# A minibinder for the strands and helix of an enoyl-CoA hydratase family protein

The target is an enoyl-CoA hydratase/isomerase family protein from Bacillaceae.

Target sequence: MKLTTGFANGIFHVQLNRPEQKNAVDFDVIRELSEALYEAESNQNIHTFFLTGHPGAFCSGGDVQAFHSLRTKEEALTMLRPMNDNLIRLRKLPCVTACFIDGPAVGGGAELAAACDRIYISSKGKAGFIQGKLALSTGWGGAACLKEKVGAKHAFHMLATASVYGSDRLLETGYADAKAENIEEVLADLLPVTVPGEALKSYREPLDASLFYKEMAFEADRCAALWESDEHHKQVELFLNRK

The 94-residue minibinder begins as: MSLFQFLAQITGKPTYRRAAEKFEELKRKYGMVLSDEEDNEFYLEFLKKLIARMKERERKRKKGKKVLSEEEEFELDVKDIDEILREIKRKRGQ

In silico complex, binder last:
Amino acid sequence: MKLTTGFANGIFHVQLNRPEQKNAVDFDVIRELSEALYEAESNQNIHTFFLTGHPGAFCSGGDVQAFHSLRTKEEALTMLRPMNDNLIRLRKLPCVTACFIDGPAVGGGAELAAACDRIYISSKGKAGFIQGKLALSTGWGGAACLKEKVGAKHAFHMLATASVYGSDRLLETGYADAKAENIEEVLADLLPVTVPGEALKSYREPLDASLFYKEMAFEADRCAALWESDEHHKQVELFLNRK
Amino acid sequence: MSLFQFLAQITGKPTYRRAAEKFEELKRKYGMVLSDEEDNEFYLEFLKKLIARMKERERKRKKGKKVLSEEEEFELDVKDIDEILREIKRKRGQ
């Protein structure tokens, strides 16, 4: 299993489990995350969806080795659309969603974290929307999520410079919500959530703006158009030939 | 799943996997049979005490610069669990 799950005390824990690939997302991870979302959508005993990566990284984004053979817009959408759907579903869950960045969260990994309600980050945590380094924009809906968290001005700067930021800066911008040194601290902060699922759903339903989710969905289409470009293919080749 | 099974899964700490049986054994020893609601309050109280002991252990480790073996770490985990459960029992009059 490239994604592991567990449940205790209302907390549904989902962990990316590809440590040798820095928890990169391939087609199997996309499918397994969809299955985990189905469980969270259908199980009213889940009050918190808690996402982590196997120690060493949160998530390094899309697995370039798995995805470099996708060349056309249509081929890219076979990957981009299902994962974009996953982030939209995560945003719509009738429970609190949280993640813990205890290492790198870059590219699609930064998008995945941005789709959570709360981001905990350790001193080892870092995040950046580095998609531009491969001549891409965000493909999973993360730019809309980022803009919501940090405001349009900070979001555009972070996206345009494709830089990676440390925990202090991420807390300052509002990308990260709370500092935590370990999982035990995060669980202690998450465990007091006692609001029944119908009440949580009530708070989320007014926030379900059709324009917001249309913007998330459009990011996959824009990214797919850039994915088929000569410049992107050139940047992927350079990436794969490094060292 | 039990508290330490959950912690073992999330953290990847092999000592927590071993500690899961000990945790349940000590809970039974101290008569800690909890309702679901009491279990959440117990779990939060336990985590707060565990965090405090983790910080103290880390402070001592940095001063001594000693790297503990997995067996030594397990023994400290069991000791911390035992002491924390006794503290909780005393507070609750159990």
């Amino acid at each position: 299993m490239k994604l592991t799950t567990g449940f205790a005390n209302g907390i549904f824990h989902v962990q990316l489990n590809r440590p040798e690939q820095k928890n990169a997302v391939d087609f199997d991870v996309i499918r397994e995350l969809s299955e985990a979302l189905y469980e969270a959508e259908s199980n009213q005993n889940i009050h918190t969806f808690f996402l982590t990566g196997h120690p060493g990284a949160f998530c390094s984004g899309g697995d370039v080795q798995a995805f470099h053979s996708l060349r056309t817009k249509e081929e890219a959408l076979t990957m981009l659309r299902p994962m974009n759907d996953n982030l939209i579903r995560l945003r719509k869950l009738p429970c609190v969603t949280a993640c813990f960045i205890d290492g790198p969260a870059v590219g699609g990994g930064a998008e995945l974290a941005a789709a959570c309600d709360r981001i905990y980050i350790s001193s080892k945590g870092k995040a950046g929307f580095i998609q531009g380094k491969l001549a891409l924009s965000t493909g999973w809906g993360g730019a809309a999520c980022l803009k919501e968290k940090v405001g349009a001005k900070h979001a555009f700067h972070m996206l345009a410079t494709a830089s990676v930021y440390g925990s202090d800066r991420l807390l300052e911008t509002g990308y990260a919500d709370a500092k935590a040194e370990n999982i035990e601290e995060v669980l202690a902060d998450l465990l007091p959530v006692t609001v029944p699922g119908e009440a949580l759903k009530s708070y989320r339903e007014p926030l379900d703006a059709s324009l917001f989710y249309k913007e998330m969905a459009f990011e996959a289409d824009r990214c797919a158009a850039l994915w088929e470009s000569d410049e992107h293919h050139k940047q992927v080749e350079l990436f794969l030939n490094r060292k | 799943m039990s508290l330490f099974q959950f912690l073992a899964q999330i953290t990847g700490k092999p000592t927590y996997r071993r500690a899961a049986e000990k945790f349940e054994e000590l809970k039974r020893k101290y008569g800690m049979v909890l309702s679901d609601e009491e279990d959440n309050e117990f779990y939060l109280e336990f985590l707060k005490k565990l965090i405090a002991r983790m910080k103290e252990r880390e402070r001592k480790r940095k001063k001594g610069k000693k790297v503990l073996s997995e067996e030594e770490e397990f023994e400290l985990d069991v000791k911390d669990i035992d002491e924390i459960l006794r503290e909780i029992k005393r507070k609750r009059g159990q």

The target site joins the strands running from Thr4 to Gln15, linked by a loop containing Asn9, to a helix bearing Ile183, Glu184, Glu185, Leu187, Ala188 and Leu191. Binder helix 1 lies across the strands and this helix, helix 2 reaches target Glu184, and helix 3 meets the loop and the target helix.

All structures and binding effects described here are computed predictions, not experimental findings. Each mutant is built from and compared with the current lead, initially the starting design.

## Helix 1 and the surrounding interface

The first mutant combines F6E, I10M, L47Y and M54Q. In short, the prediction is weaker binding. Binder Phe6 lies against target Phe7, Ala8, Ile11, His13 and Leu187, whereas glutamate reaches only Gly6. A charge probably suits this largely nonpolar patch poorly, although the other mutations may share the blame.

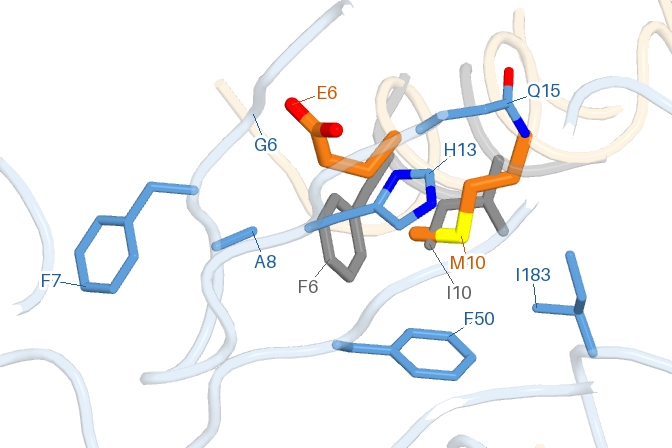
I10M and F6E near target Phe7, His13 and Ile183, with old side chains gray, new ones orange and target residues blue. The close-ups each come from a single predicted structure, whose polar contacts are dashed; a bond that most other predictions lack is treated as absent in the text.

The predicted effect of M1Y, F6M, Y43R and L44K on binding is detrimental. Binder Tyr1 rests on the target strand but lacks Met1's backbone hydrogen bond to target Phe7. Binder Met6 keeps most of phenylalanine's contacts, Arg43 adds hydrogen bonds to the target backbone, and Lys44 brings a charge near nonpolar target Leu191. No single cause can be isolated, and the starting design stays.

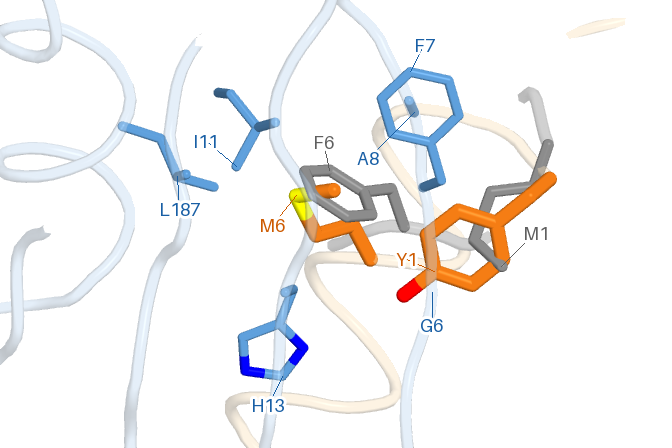
F6M and M1Y beside target Gly6, Phe7, Ala8 and His13.

For F6M, L7M, P14E and L44I, the model predicts greatly improved binding. Binder Met6 gains target Gly6 and gives up Leu187, while binder position 7 shifts from target Glu184 to Leu187. Binder position 44 moves from target Ala188 to Leu191 and Pro192, and binder Leu3 joins the interface. Position 14 makes no lasting contact before or after. Better matching of nonpolar surfaces may explain the gain, and all four mutations pass into the current lead.

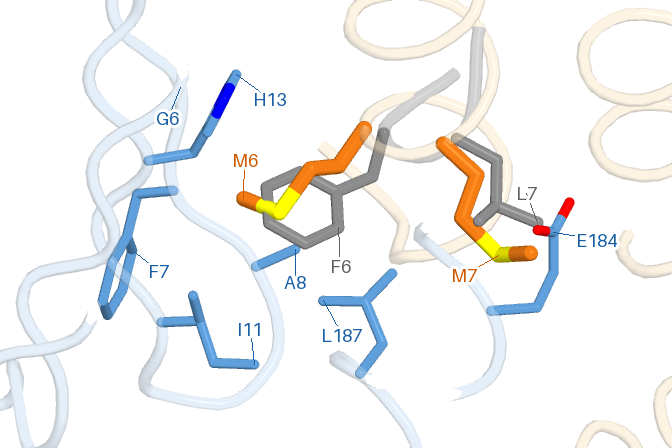
F6M and L7M with target Phe7, Ile11, His13, Glu184 and Leu187.

The next mutant carries I10T, K13R, Y16P and D39Y. Put briefly, much weaker binding is expected. It cannot be placed reliably on the target, so its contacts are unknown. In the lead, binder Ile10 covers target His13 and Ile183, while binder Tyr16 and Asp39 hydrogen-bond to target Glu184 and Asn9, respectively. These interactions are all at risk, and proline may also distort helix 2.

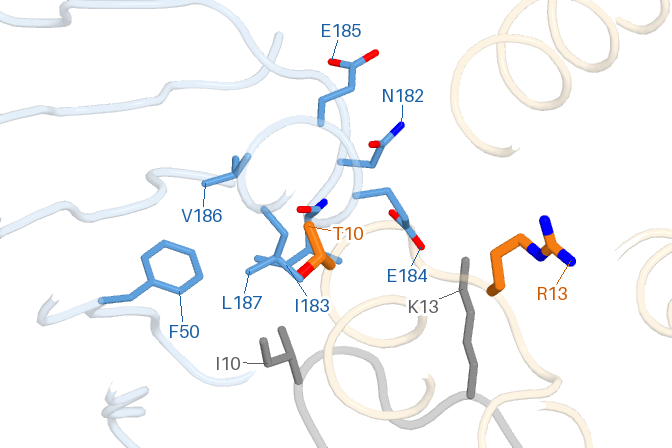
I10T and K13R laid onto the lead's pose, near target Ile183, Glu184 and Leu187.

The computed effect of M7I on binding is unfavorable. Isoleucine keeps methionine's contact with target Leu187 and adds Ile183 and Glu184, so lost contacts do not explain the result. Its branched side chain may fit less comfortably than a flexible one.

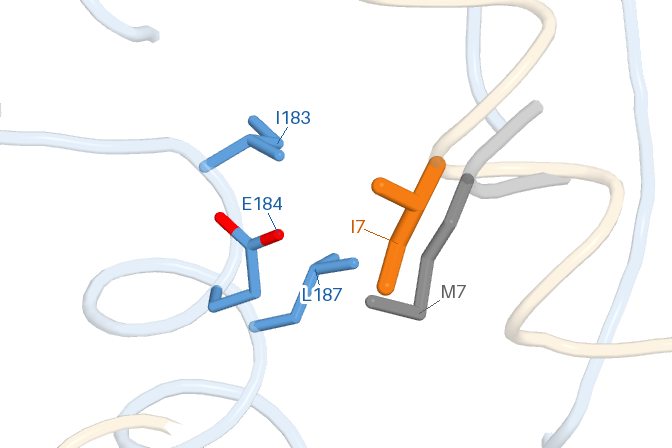
M7I beside target Ile183, Glu184 and Leu187.

For M6L, the model indicates impaired binding. Leucine retains target Gly6, Ala8 and His13 but loses Phe7 and Ile11. Both side chains are hydrophobic, which suggests that methionine's reach across the strands matters.

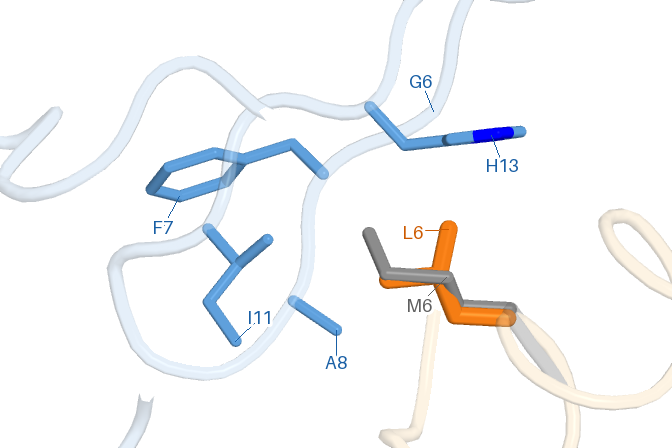
M6L against target Gly6, Phe7, Ala8, Ile11 and His13.

## Along the target helix and the Asn9 loop

The short prediction for M54I is weaker binding. In helix 3, binder Met54 touches target Asn182 and Glu184, but isoleucine touches only Glu184. Binder Leu3 also loses target Asn9 and Leu191. A salt bridge gained between binder Lys55 and target Glu185 apparently does not compensate.

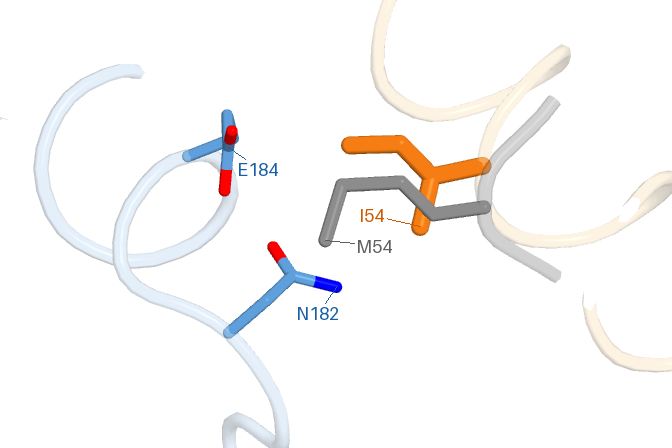
M54I near target Asn182 and Glu184.

The predicted effect of Y43R on binding is about neutral. Tyrosine rests against target Asn9. Arginine keeps that contact, reaches target Ile11, and hydrogen-bonds to Asn9 and the backbone of Leu187 and Leu190. Packing lost by binder Leu3 and Met6 may offset these gains, and the lead keeps tyrosine.

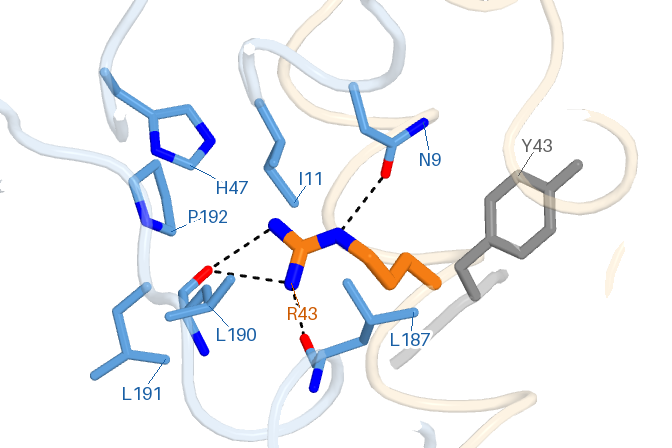
Y43R among target Asn9, Ile11, Leu187 and Leu190.

Modelling T11L gives severely impaired binding. Binder Thr11, at the end of helix 1, only grazes target Ile183, and the mutant has no dependable bound arrangement. So slight a contact does not explain the loss; threonine may instead support the local shape of the binder.

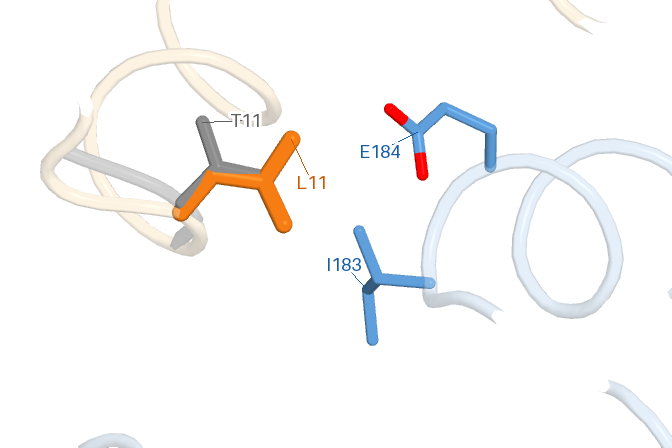
T11L near target Ile183 and Glu184.

For I51F, the expectation is simply much weaker binding. In helix 3, binder Ile51 lies against target Glu184 and Glu185, while phenylalanine keeps only Glu185. The rigid ring may be too bulky to sit closely between the helices.

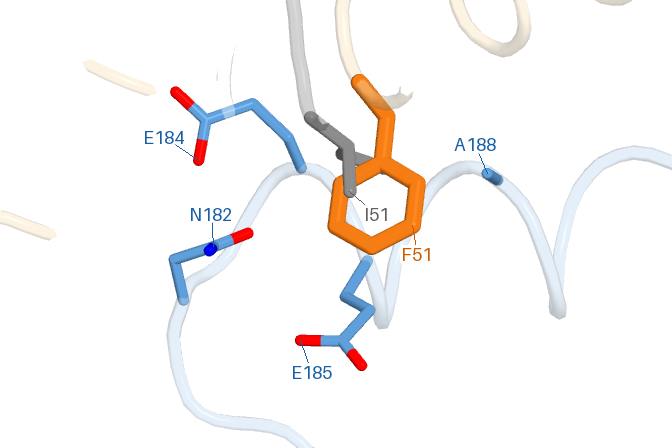
I51F beside target Glu184, Glu185 and Ala188.

The computed effect of M7Y on binding is strongly detrimental. Tyrosine keeps target Leu187, adds Ile183 and hydrogen-bonds to Glu184, but binder Tyr16 loses both its hydrogen bond and its packing with that glutamate. The new ring appears to displace an existing partner.

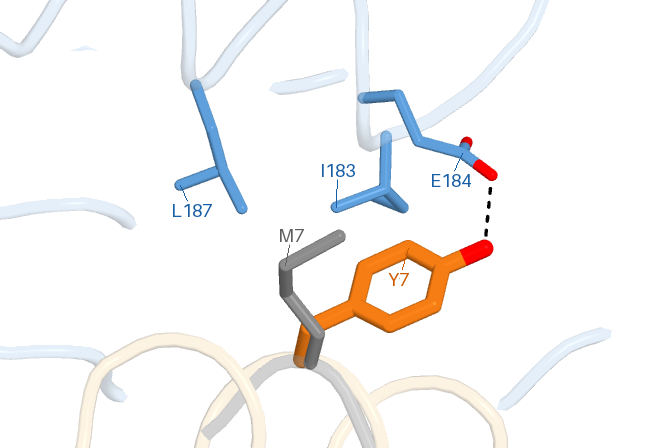
M7Y with target Ile183, Glu184 and Leu187.

For L3S, T11Y, D39Q and M54R together, the model predicts impaired binding. Binder Tyr11 gains a hydrogen bond to target His13, and binder Arg54 a salt bridge to target Glu184. However, binder Ser3 trades leucine's packing against target Ala8, Asn9 and Leu191 for a hydrogen bond to Asn9, and binder Gln39 lacks aspartate's bond to that residue. The losses seem to outweigh the new polar contacts.

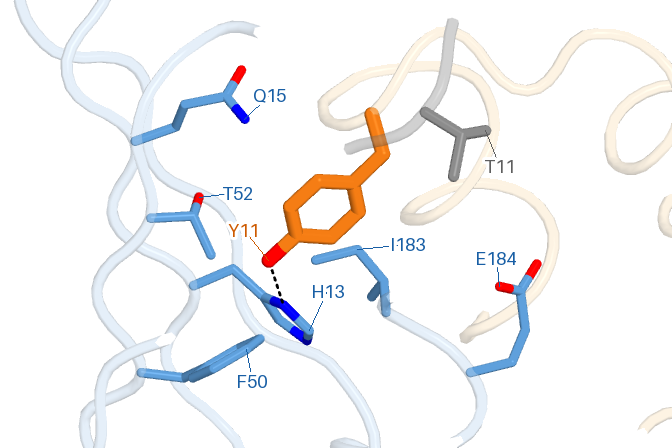
T11Y near target His13, Thr52 and Ile183.

In brief, Y43N is predicted to weaken binding. Asparagine hydrogen-bonds to target Asn9 in place of tyrosine's packing, while binder Asn40 switches its bond from Asn9 to the backbone of target Leu191. Binder Leu3 loses contacts too, as it does with Y43R, and the shorter asparagine may offer less in return.

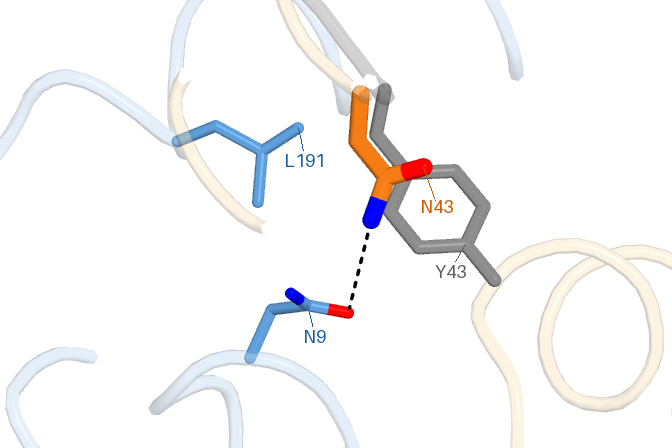
Y43N with target Asn9 and Leu191.

## Helix 2 and the surface around target Leu191

The predicted effect of F23A on binding is favorable. Neither side chain at this helix 2 position makes lasting contact with the target, but binder Lys13 now forms a salt bridge with target Glu184. The benefit is presumably indirect, with removal of the ring perhaps letting the helices settle differently. This mutant becomes the current lead.

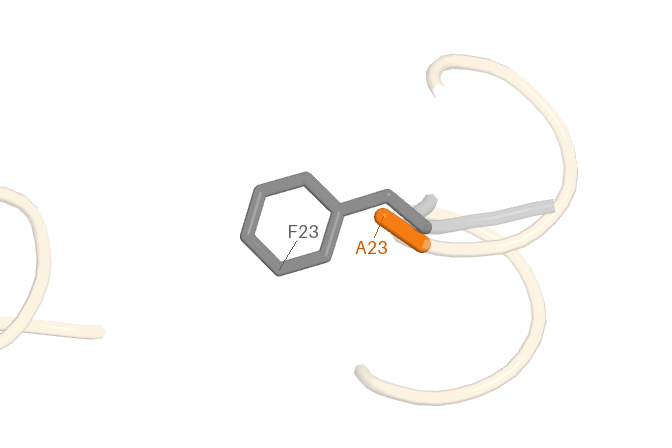
F23A, with no target residue close enough to be drawn.

For L3M, Y16H, L47I and I51L, the model gives greatly impaired binding. Binder Met3 extends to target Ile11 and Leu187, and binder His16 preserves the hydrogen bond to target Glu184. In helix 3, however, position 47 loses target Leu187 and position 51 loses target Glu184. Looser packing between the helices is a plausible cause, though no mutation is isolated.

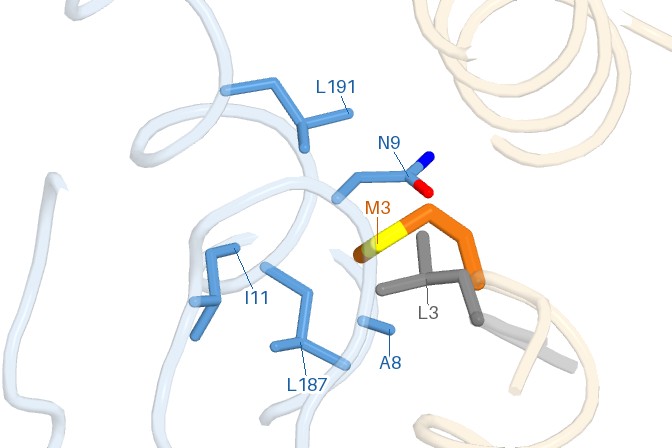
L3M among target Ala8, Asn9, Ile11, Leu187 and Leu191.

The prediction for L47F comes down to weaker binding. Phenylalanine keeps leucine's contacts with target Glu184, Leu187 and Ala188 and adds Leu191, but binder Lys13 loses its salt bridge. The extra bulk may disturb the arrangement around target Glu184.

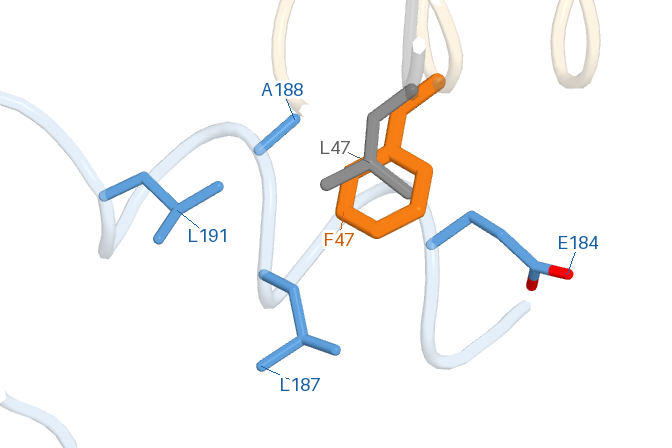
L47F against target Glu184, Leu187, Ala188 and Leu191.

The expected effect of L3D on binding is strongly detrimental. Aspartate hydrogen-bonds to target Asn9 but gives up leucine's contacts with Ala8 and Leu191. Binder Asp39 loses its own bond to Asn9, and binder Met6 loses target Phe7 and His13. A charge at this partly nonpolar spot seems to unsettle its neighbors.

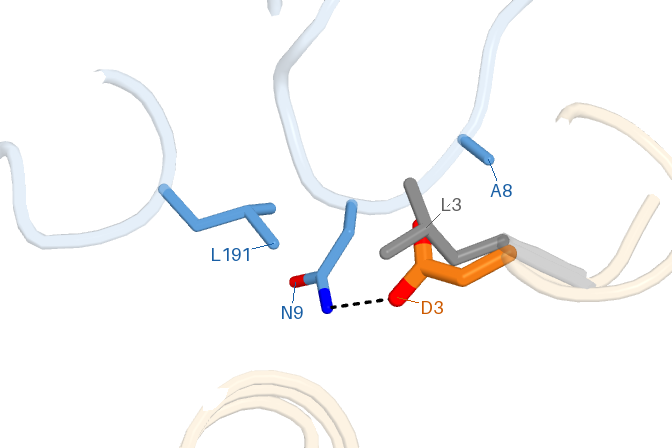
L3D beside target Ala8, Asn9 and Leu191.

## The whole interface

The best design carries F6M, L7M, P14E, F23A and L44I. It has a confidently modelled interface and is predicted to bind far better than the starting design.

Final sequence: MSLFQMMAQITGKETYRRAAEKAEELKRKYGMVLSDEEDNEFYIEFLKKLIARMKERERKRKKGKKVLSEEEEFELDVKDIDEILREIKRKRGQ

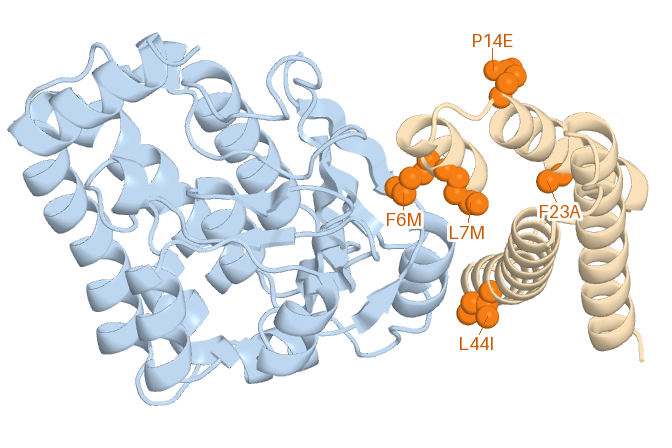
The final complex, with the target pale blue, the binder pale orange and side chains that differ from the start as orange spheres.

The predictions favor a nonpolar face on binder helix 1. Leu3 covers target Ala8 and Leu191, Met6 spans the strands, Met7 meets target Leu187, and Ile10 links target His13 and Ile183. Flexible methionine is preferred to leucine at position 6 and to isoleucine or tyrosine at position 7. On binder helix 3, nonaromatic hydrophobic residues (Ile44, Leu47, Ile51 and Met54) follow the target helix.

Polar contacts center on target Glu184, met by binder Lys13 and Tyr16, and target Asn9, met by binder Asp39 and Asn40. Binder position 43 accepts tyrosine or arginine about equally. Away from the interface, alanine is preferred to phenylalanine at position 23.

The predictions argue against aspartate at binder position 3, leucine at 11, asparagine at 43, isoleucine at 54, and the aromatic rings tried at 7, 47 and 51. Against this target, they favor preserving the existing packing and polar partners over adding contacts at their expense.